Student: Our target is a cell division protein from Clostridium, or possibly one domain of it, and the binder is a nanobody.

The target sequence is: MRKLENVIEEMIRISENKDFNNELLNIKNSINLTSPELMRMRWNQVHEIMLDYTTTNNEKPQYDWQYEVISIFSTKSIDELKSIFN

The starting nanobody is: QVQLQESGGGLVQAGGSLRLSCAASGRTFSIAAMGWFRQAPGKEREFVAAIRWFLGRTKYVDSVKGRFTISRDNSKNTVYLEMNSLKPEDTAVYYCGAQDEVGYYLDDESDYDYWGQGTQVTVSS

Co-folded model of the target and the binder:
């Protein structure tokens, strides 16, 4: 089972955006205080942050790092993601 | 399980204003977005406005931009639609929807998992 902390760390390694990385770290720092039944909320928060920095205003991702970050989060391949956004 | 209850509909003259509310109850911690759709008689349901729950990003259909404002109150698990400069064309049943998982598109009704029963808005000439 994937841990959200590890997904966040992988996304940060790839991302070129400091603000994105700082927002993800804020969520990561909250995980230890989050009960198991509320973890879906944390997954949703990370998902929303990711979309805000990769698909702003319903525009498809413009850069390779954005596709890579979405791929890590969603466990979908780059080809699948290009199908979803195109 | 989330239950949605709309309120605030009614009859208003053209140029008037209404404020719709949608209160969520149940397992509300999983809500990722909430939005409004509307359906006029004989027409398909259409997107009006939506808001993402954490960052508060919004989307509107072009025909309501500048006239409608969506907002939320996290302490009450409630989303609002402030409708100004209403036109007869805005007449419809307005439905509140909620996404239980973040969808890629706020305006795609297939990404909404829960729906209210609707509230009638009628704009007279």
């Amino acid at each position: 089972m994937r841990k959200l902390e590890n997904v966040i760390e992988e996304m940060i390694r790839i991302s070129e955006n400091k603000d994105f990385n700082n927002e993800l770290l804020n969520i990561k720092n909250s995980i230890n205080l989050t009960s198991p039944e509320l973890m879906r909320m944390r997954w949703n928060q990370v998902h929303e942050i990711m979309l805000d920095y990769t698909t702003t205003n319903n525009e498809k991702p413009q850069y390779d790092w954005q596709y890579e970050v979405i791929s890590i989060f969603s466990t979908k391949s780059i080809d699948e993601l290009k199908s979803i956004f195109n | 399980q989330v239950q949605l209850q709309e309120s605030g509909g009614g009859l208003v003259q053209a140029g008037g204003s209404l404020r719709l509310s949608c209160a969520a109850s149940g397992r509300t911690f999983s809500i990722a977005a909430m939005g409004w759709f509307r359906q006029a008689p004989g027409k398909e349901r259409e997107f009006v406005a939506a808001i993402r729950w954490f960052l508060g990003r919004t989307k509107y259909v072009d025909s309501v931009k500048g006239r409608f404002t969506i907002s939320r109150d996290n302490s009450k698990n409630t989303v609002y639609l402030e409708m100004n400069s209403l036109k007869p064309e805005d007449t419809a049943v307005y439905y509140c929807g909620a996404q239980d998982e973040v969808g890629y598109y706020l305006d795609d009704e297939s990404d909404y998992d829960y729906w209210g029963q609707g509230t009638q808005v009628t704009v007279s000439s």

Where on the target does it sit?

Tutor: On a mostly helical surface, where the charged Arg40, Glu48 and Asp52 lie among polar and hydrophobic residues. All three of the nanobody's binding loops, CDR1, CDR2 and CDR3, reach it. Every structure and every change in binding here is a computed prediction, not a measurement. Residues are numbered sequentially along each chain, with no antibody numbering scheme. Each variant is compared with the parent sequence, the best design up to that point.

Student: Is S30G with L55T an upgrade?

Tutor: No, a predicted downgrade, so the parent sequence stays. In CDR1, Ser30 has a backbone hydrogen bond with target Asn44, which glycine loses. In CDR2, Leu55 lies against target Glu48, Ile49 and Asp52. Threonine keeps its backbone bond to Glu48, adds another hydrogen bond there and meets Gln45, but lets go of Ile49 and Asp52. The nanobody shifts, gaining some contacts while its Phe29 leaves target Leu38 and its Phe54 leaves target Ile27. The new polar contacts may not repay the lost hydrophobic ones.

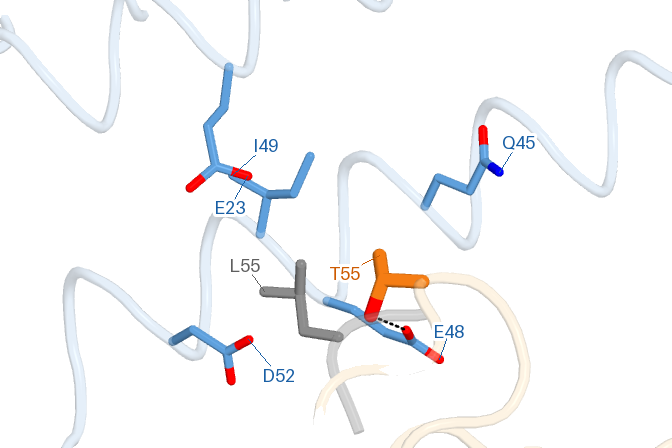
L55T beside target Glu23, Gln45, Glu48, Ile49 and Asp52, with the old side chain gray, the new one orange and target residues blue. Dashes in these pictures mark polar contacts in a single prediction; the text follows the consensus of the predictions, so the two can differ.

Student: Would L55T with E101G be a step backward for this binder?

Tutor: Yes, predicted binding worsens sharply. Besides shortening Leu55, this removes the CDR3 carboxylate that forms a salt bridge with target Arg40. The variant cannot be placed reliably on the target, so its new contacts are unknown.

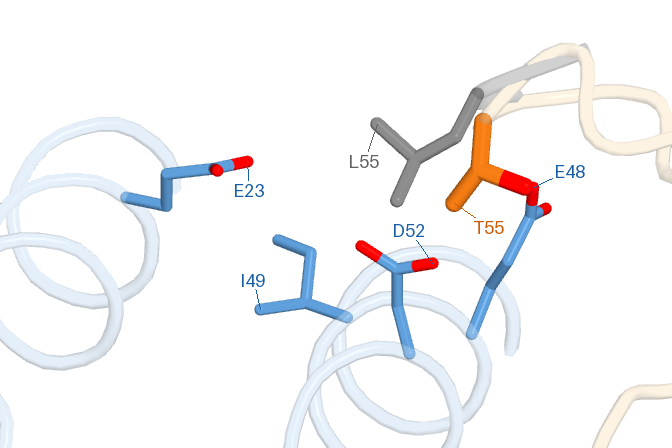
L55T overlaid on the parent's pose, near target Glu23, Glu48, Ile49 and Asp52.

Student: Does D100G with E101W compromise recognition of the target?

Tutor: Yes, modelled recognition is severely compromised. The binder's Asp100 and Glu101 both pair with the positive charge of target Arg40. Neither glycine nor tryptophan can form a salt bridge, which may be why no dependable complex emerges.

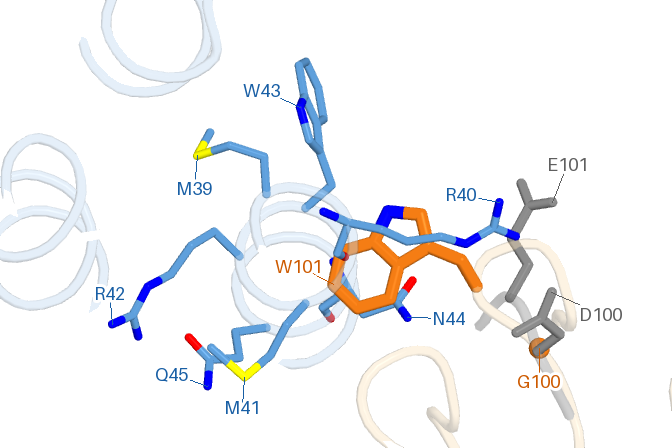
D100G and E101W overlaid on the parent's pose, along the target stretch from Met39 to Gln45.

Student: Evaluate the effect of W53R with F54L on affinity for the target.

Tutor: Predicted affinity decreases greatly, and the binding position becomes uncertain. In the parent's CDR2, Trp53 only grazes target Glu48, while Phe54 nestles against target Ile27, Gln45 and Ile49. Leucine may fill that patch less well, though losing the tryptophan could also disturb the loop.

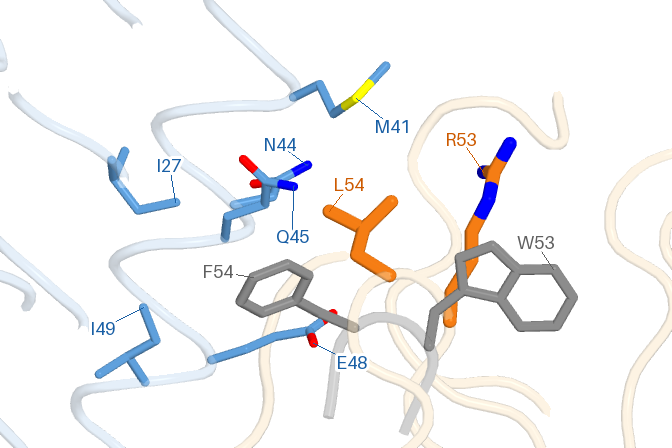
W53R and F54L near target Ile27, Gln45, Glu48 and Ile49.

Student: Is S30D with Y105I an upgrade?

Tutor: No, more of a sidegrade in the predictions, and it isn't carried forward. The binder's Asp30 keeps the backbone bond to target Asn44. In CDR3, Tyr105 only brushes target Asn58, Ile84 and Phe85, so isoleucine gives up little by making no lasting contact. Elsewhere, binder Phe54 trades target Ile27 and Ile49 for Met41 and Asn44, and binder Glu101 loses its bridge to Arg40, with no apparent net cost.

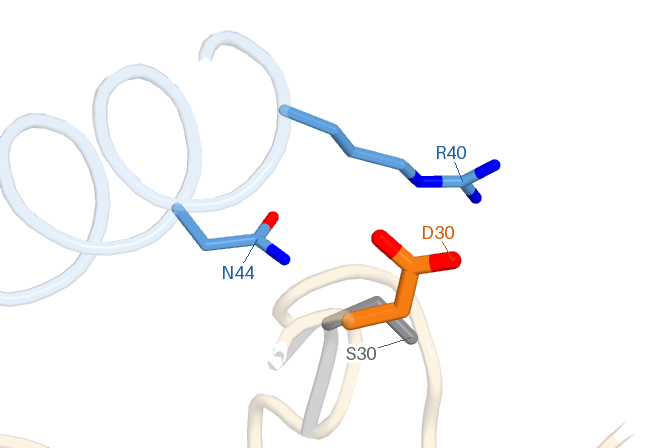
S30D beside target Arg40 and Asn44.

Student: Would W53L with L55T be a step backward?

Tutor: Yes, binding is expected to worsen greatly. Both CDR2 side chains shrink, including the leucine that covers target Glu48, Ile49 and Asp52. The loop may need that bulk, but there is no trustworthy structure to show what replaces the old contacts.

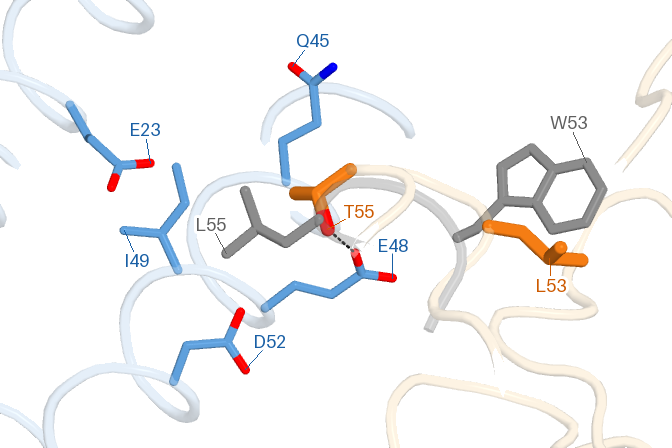
W53L and L55T near target Gln45, Glu48, Ile49 and Asp52.

Student: Does F29L with L55I compromise recognition?

Tutor: Yes, predicted recognition suffers badly, leaving no clear docking position. The binder's Phe29 rests on target Leu38, and its Leu55 lies along the helix around target Ile49. Both replacements are still hydrophobic, but one loses a ring and the other branches closer to the backbone. That suggests shape matters at one or both positions.

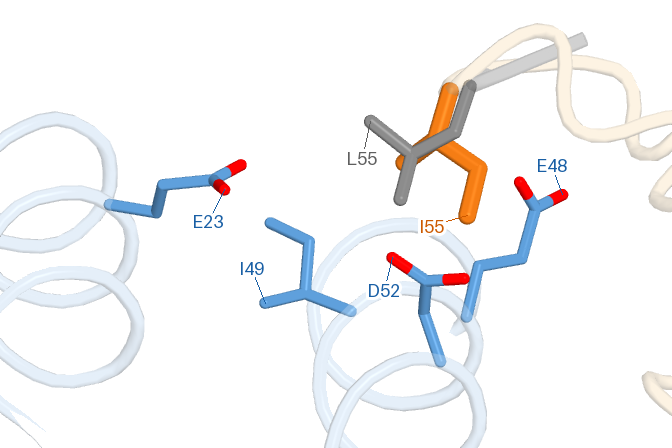
L55I near target Glu23, Glu48, Ile49 and Asp52.

Student: How does A32T with D100V affect affinity?

Tutor: Computed affinity falls steeply. Ala32 in CDR1 fits against target Asn44, where threonine may be crowded, and valine cannot replace the salt bridge from binder Asp100 to target Arg40. Both ideas come from the parent's structure, since the variant's placement is unresolved.

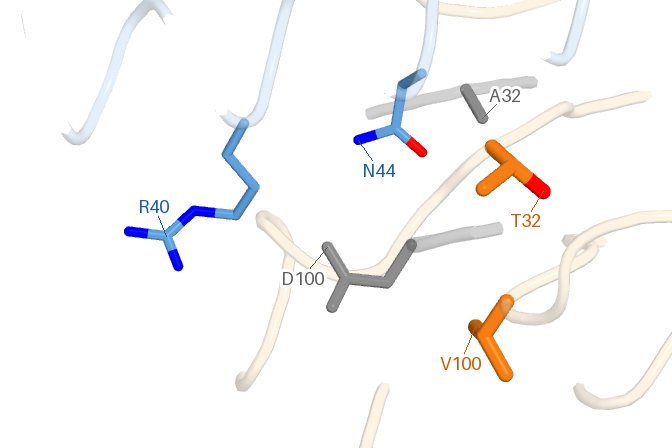
A32T and D100V beside target Arg40 and Asn44.

Student: Is L55N with R57K an upgrade?

Tutor: No, a large predicted downgrade, with no reliable fit to inspect. Asparagine puts a polar amide where binder Leu55 offers a nonpolar surface. Arg57, also in CDR2, leans on target Asp52 and forms a salt bridge with it. Lysine keeps the charge but lacks arginine's flat, branched tip. Either change could be responsible.

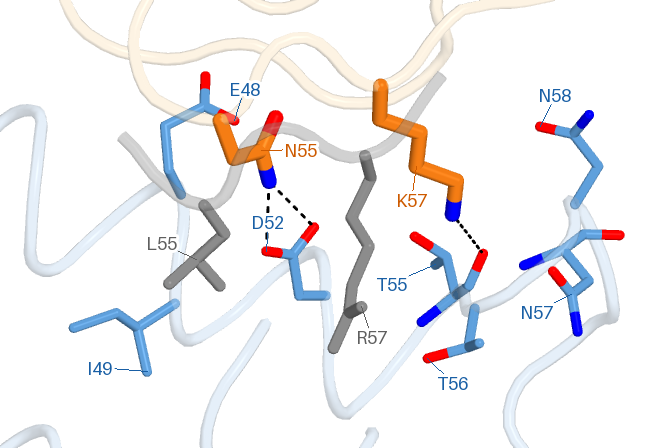
L55N and R57K near target Glu48, Ile49, Asp52 and Thr55 through Asn58.

Student: Would F54Y with L55F be a step backward?

Tutor: Yes, modelled binding is far worse. In the parent, both positions touch target Ile49 and make backbone hydrogen bonds with target Glu48. An added hydroxyl at 54 and a ring at 55 might prevent that close approach, though the new arrangement is too uncertain to tell.

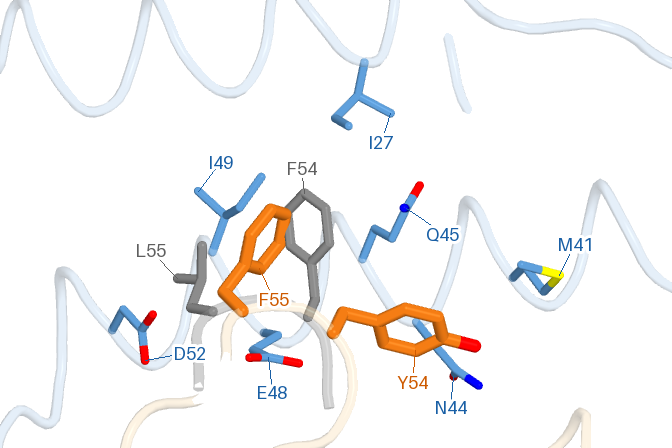
F54Y and L55F near target Ile27, Gln45, Glu48, Ile49 and Asp52.

Student: Does G103S with Y104R compromise recognition of the target?

Tutor: No, predicted recognition improves, and this variant becomes the parent sequence. In CDR3, position 103 just skims target Leu51 as either glycine or serine. Tyr104 lies against target Leu51, Ile84 and Phe85, whereas arginine keeps only Phe85, so the contacts don't explain the gain. Serine might steady the loop, or arginine's charge might suit a site rich in acids, but the two swaps can't be separated.

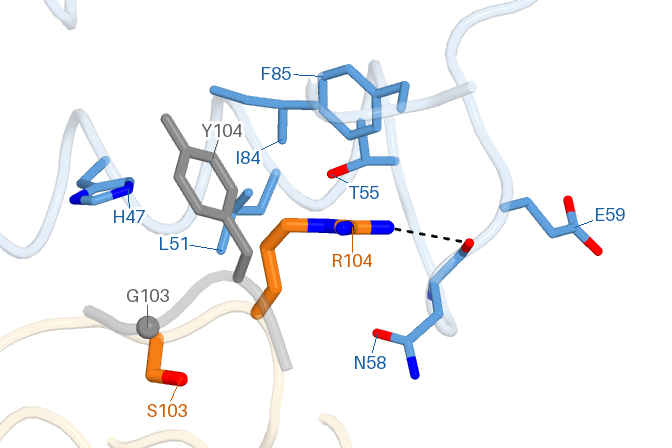
G103S and Y104R near target Leu51, Glu59, Ile84 and Phe85.

Student: On this new parent, evaluate the effect of W53L with L55T on affinity.

Tutor: Predicted affinity decreases sharply, as it does when this pair is put into the starting design, and again no convincing complex forms. The altered CDR3 apparently cannot make up for trimming CDR2 where it meets target Glu48, Ile49 and Asp52.

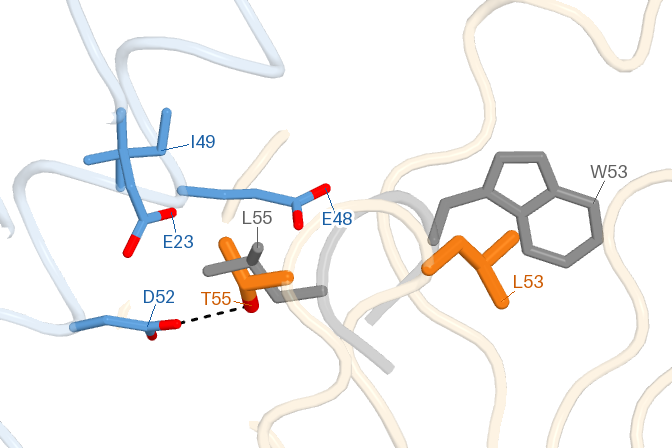
W53L and L55T near target Glu23, Glu48, Ile49 and Asp52.

Student: Is L55T with E101G an upgrade here?

Tutor: No, it is predicted to be a major downgrade. In this parent, Glu101 is only in light contact with target Arg40 and Asn44, and glycine loses even that. Binder Thr55 again exchanges target Ile49 and Asp52 for Gln45 and an extra hydrogen bond to Glu48. The nanobody moves, and its Arg52 gains a salt bridge with target Asp52, but its Phe29, Ser30 and Phe54 part from target Leu38, Asn44 and Ile27, respectively. The cost seems to spread well beyond the swapped residues.

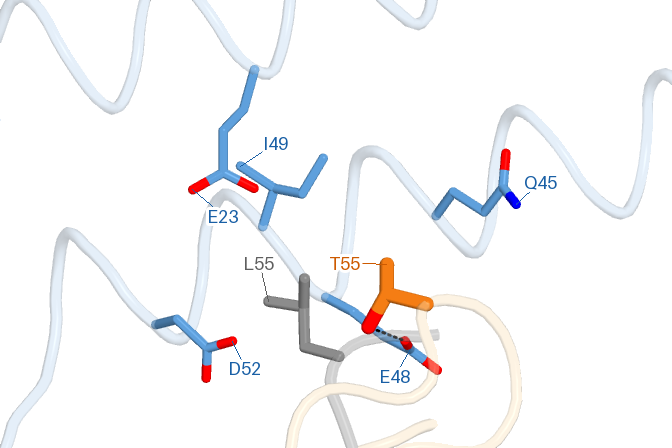
L55T beside target Glu23, Gln45, Glu48, Ile49 and Asp52.

Student: Would S30Y with R52N be a step backward for this binder?

Tutor: Yes, computed binding worsens greatly. Yet binder Tyr30, like the serine in this parent, touches target Arg40 and makes the backbone bond with Asn44. In CDR2, Asn52 rests on target Glu48 just as the arginine does. The contacts offer no explanation, though losing a positive charge beside an acidic helix, or adding bulk at 30, could matter.

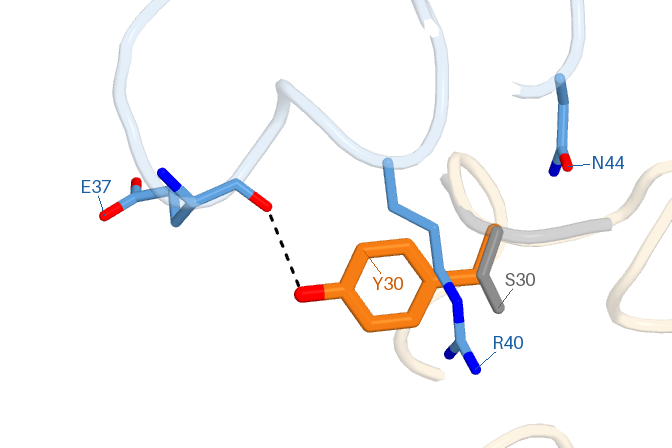
S30Y near target Glu37, Arg40 and Asn44.

Student: Does S30D with D100T compromise recognition?

Tutor: No, recognition is predicted to improve, and both swaps join the parent sequence. Binder Asp30 keeps serine's contacts with target Arg40 and Asn44. Thr100 gives up the salt bridge to Arg40 for a hydrogen bond, keeps the backbone bond to it, and adds a backbone bond to Asn44. Perhaps the new hydrogen bonds seat CDR3 better while Asp30 supplies a negative charge near the arginine, but neither swap can be credited alone.

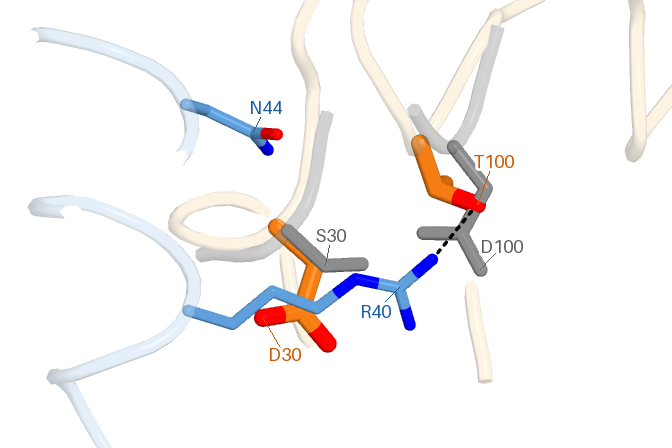
S30D and D100T beside target Arg40 and Asn44.

Student: What effect does F54I with T100S have on affinity?

Tutor: Expected affinity drops a long way, and the nanobody has no well-defined position. Isoleucine removes the ring that lies against target Ile27, Gln45 and Ile49. Serine keeps a hydroxyl for target Arg40 but loses threonine's methyl group. The ring is a plausible suspect, given the other variants at 54, but that remains an inference.

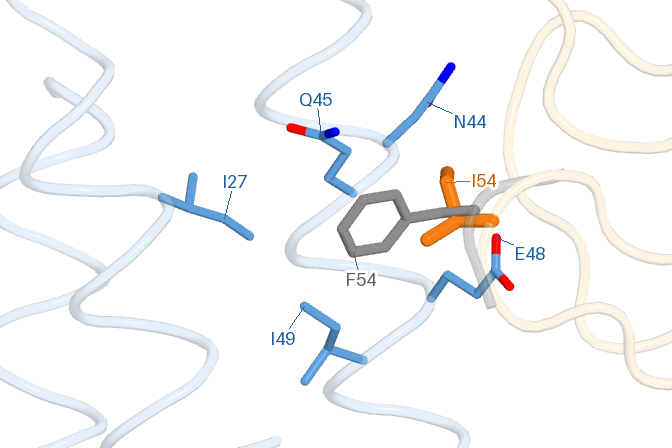
F54I near target Ile27, Asn44, Gln45, Glu48 and Ile49.

Student: Is L55T with T100D an upgrade?

Tutor: No, the prediction is a steep downgrade. Putting aspartate back at 100 loses threonine's hydrogen bonds to target Arg40 and Asn44 without recovering the old salt bridge. Binder Thr55 gains target Gln45 and a hydrogen bond to Glu48, and keeps Ile49, but loses Asp52. The binder's Arg52 picks up a salt bridge with that aspartate, while its Phe54 leaves target Ile27 and Ile49 for Asn44 and Glu48. Both loops may be less well seated.

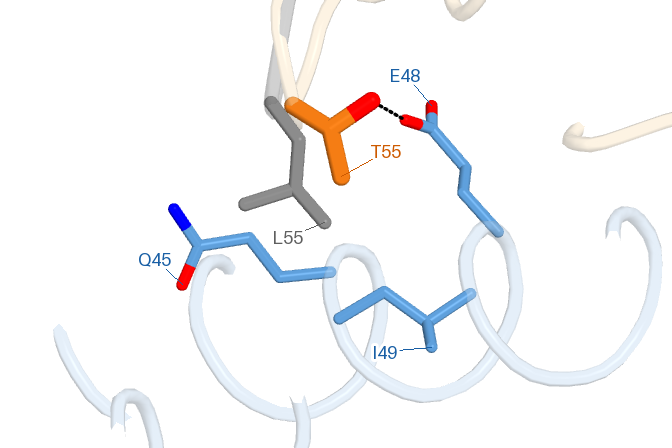
L55T with the parent overlaid on the variant's pose, near target Gln45, Glu48 and Ile49.

Student: Which design comes out best overall?

Tutor: The one carrying S30D, D100T, G103S and Y104R. It is predicted to bind far better than the starting nanobody, and its interface is modelled with confidence.

Its sequence is: QVQLQESGGGLVQAGGSLRLSCAASGRTFDIAAMGWFRQAPGKEREFVAAIRWFLGRTKYVDSVKGRFTISRDNSKNTVYLEMNSLKPEDTAVYYCGAQTEVSRYLDDESDYDYWGQGTQVTVSS

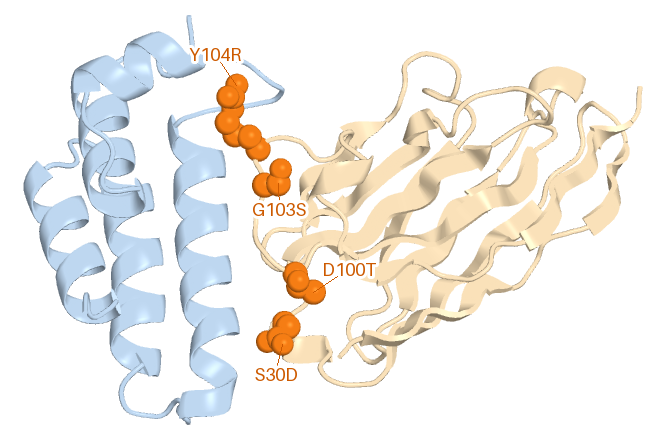
The final complex, with the target pale blue, the binder pale orange and the side chains changed from the start as orange spheres.

Student: So what does this target want from a binder?

Tutor: The predictions favor a hydrophobic CDR2 tip of a particular shape: Phe54 against target Ile27, Gln45 and Ile49, and Leu55 against target Glu48, Ile49 and Asp52, both with backbone bonds to Glu48. Beside them, the binder's positive Arg52 and Arg57 meet target Glu48 and Asp52, respectively.

Around target Arg40 and Asn44, they favor compact side chains and hydrogen bonding, with Asp30, Ala32 and Thr100 on the binder. A salt bridge from position 100 is not required. Binder Phe29 covers target Leu38 and Met41, and binder Val102 sits among target Asn44, His47, Glu48 and Leu51. Near target Phe85, the binder's Ser103 and Arg104 together are preferred to glycine and tyrosine.

The swaps all come in pairs, so rules for single positions are tentative. Still, every variant that alters Trp53, Phe54 or Leu55 is predicted to bind worse, even with similar replacements. The predictions also advise against stripping the polar side chains from both 100 and 101, enlarging 32 while making 100 hydrophobic, and combining a bulky residue at 30 with the loss of Arg52.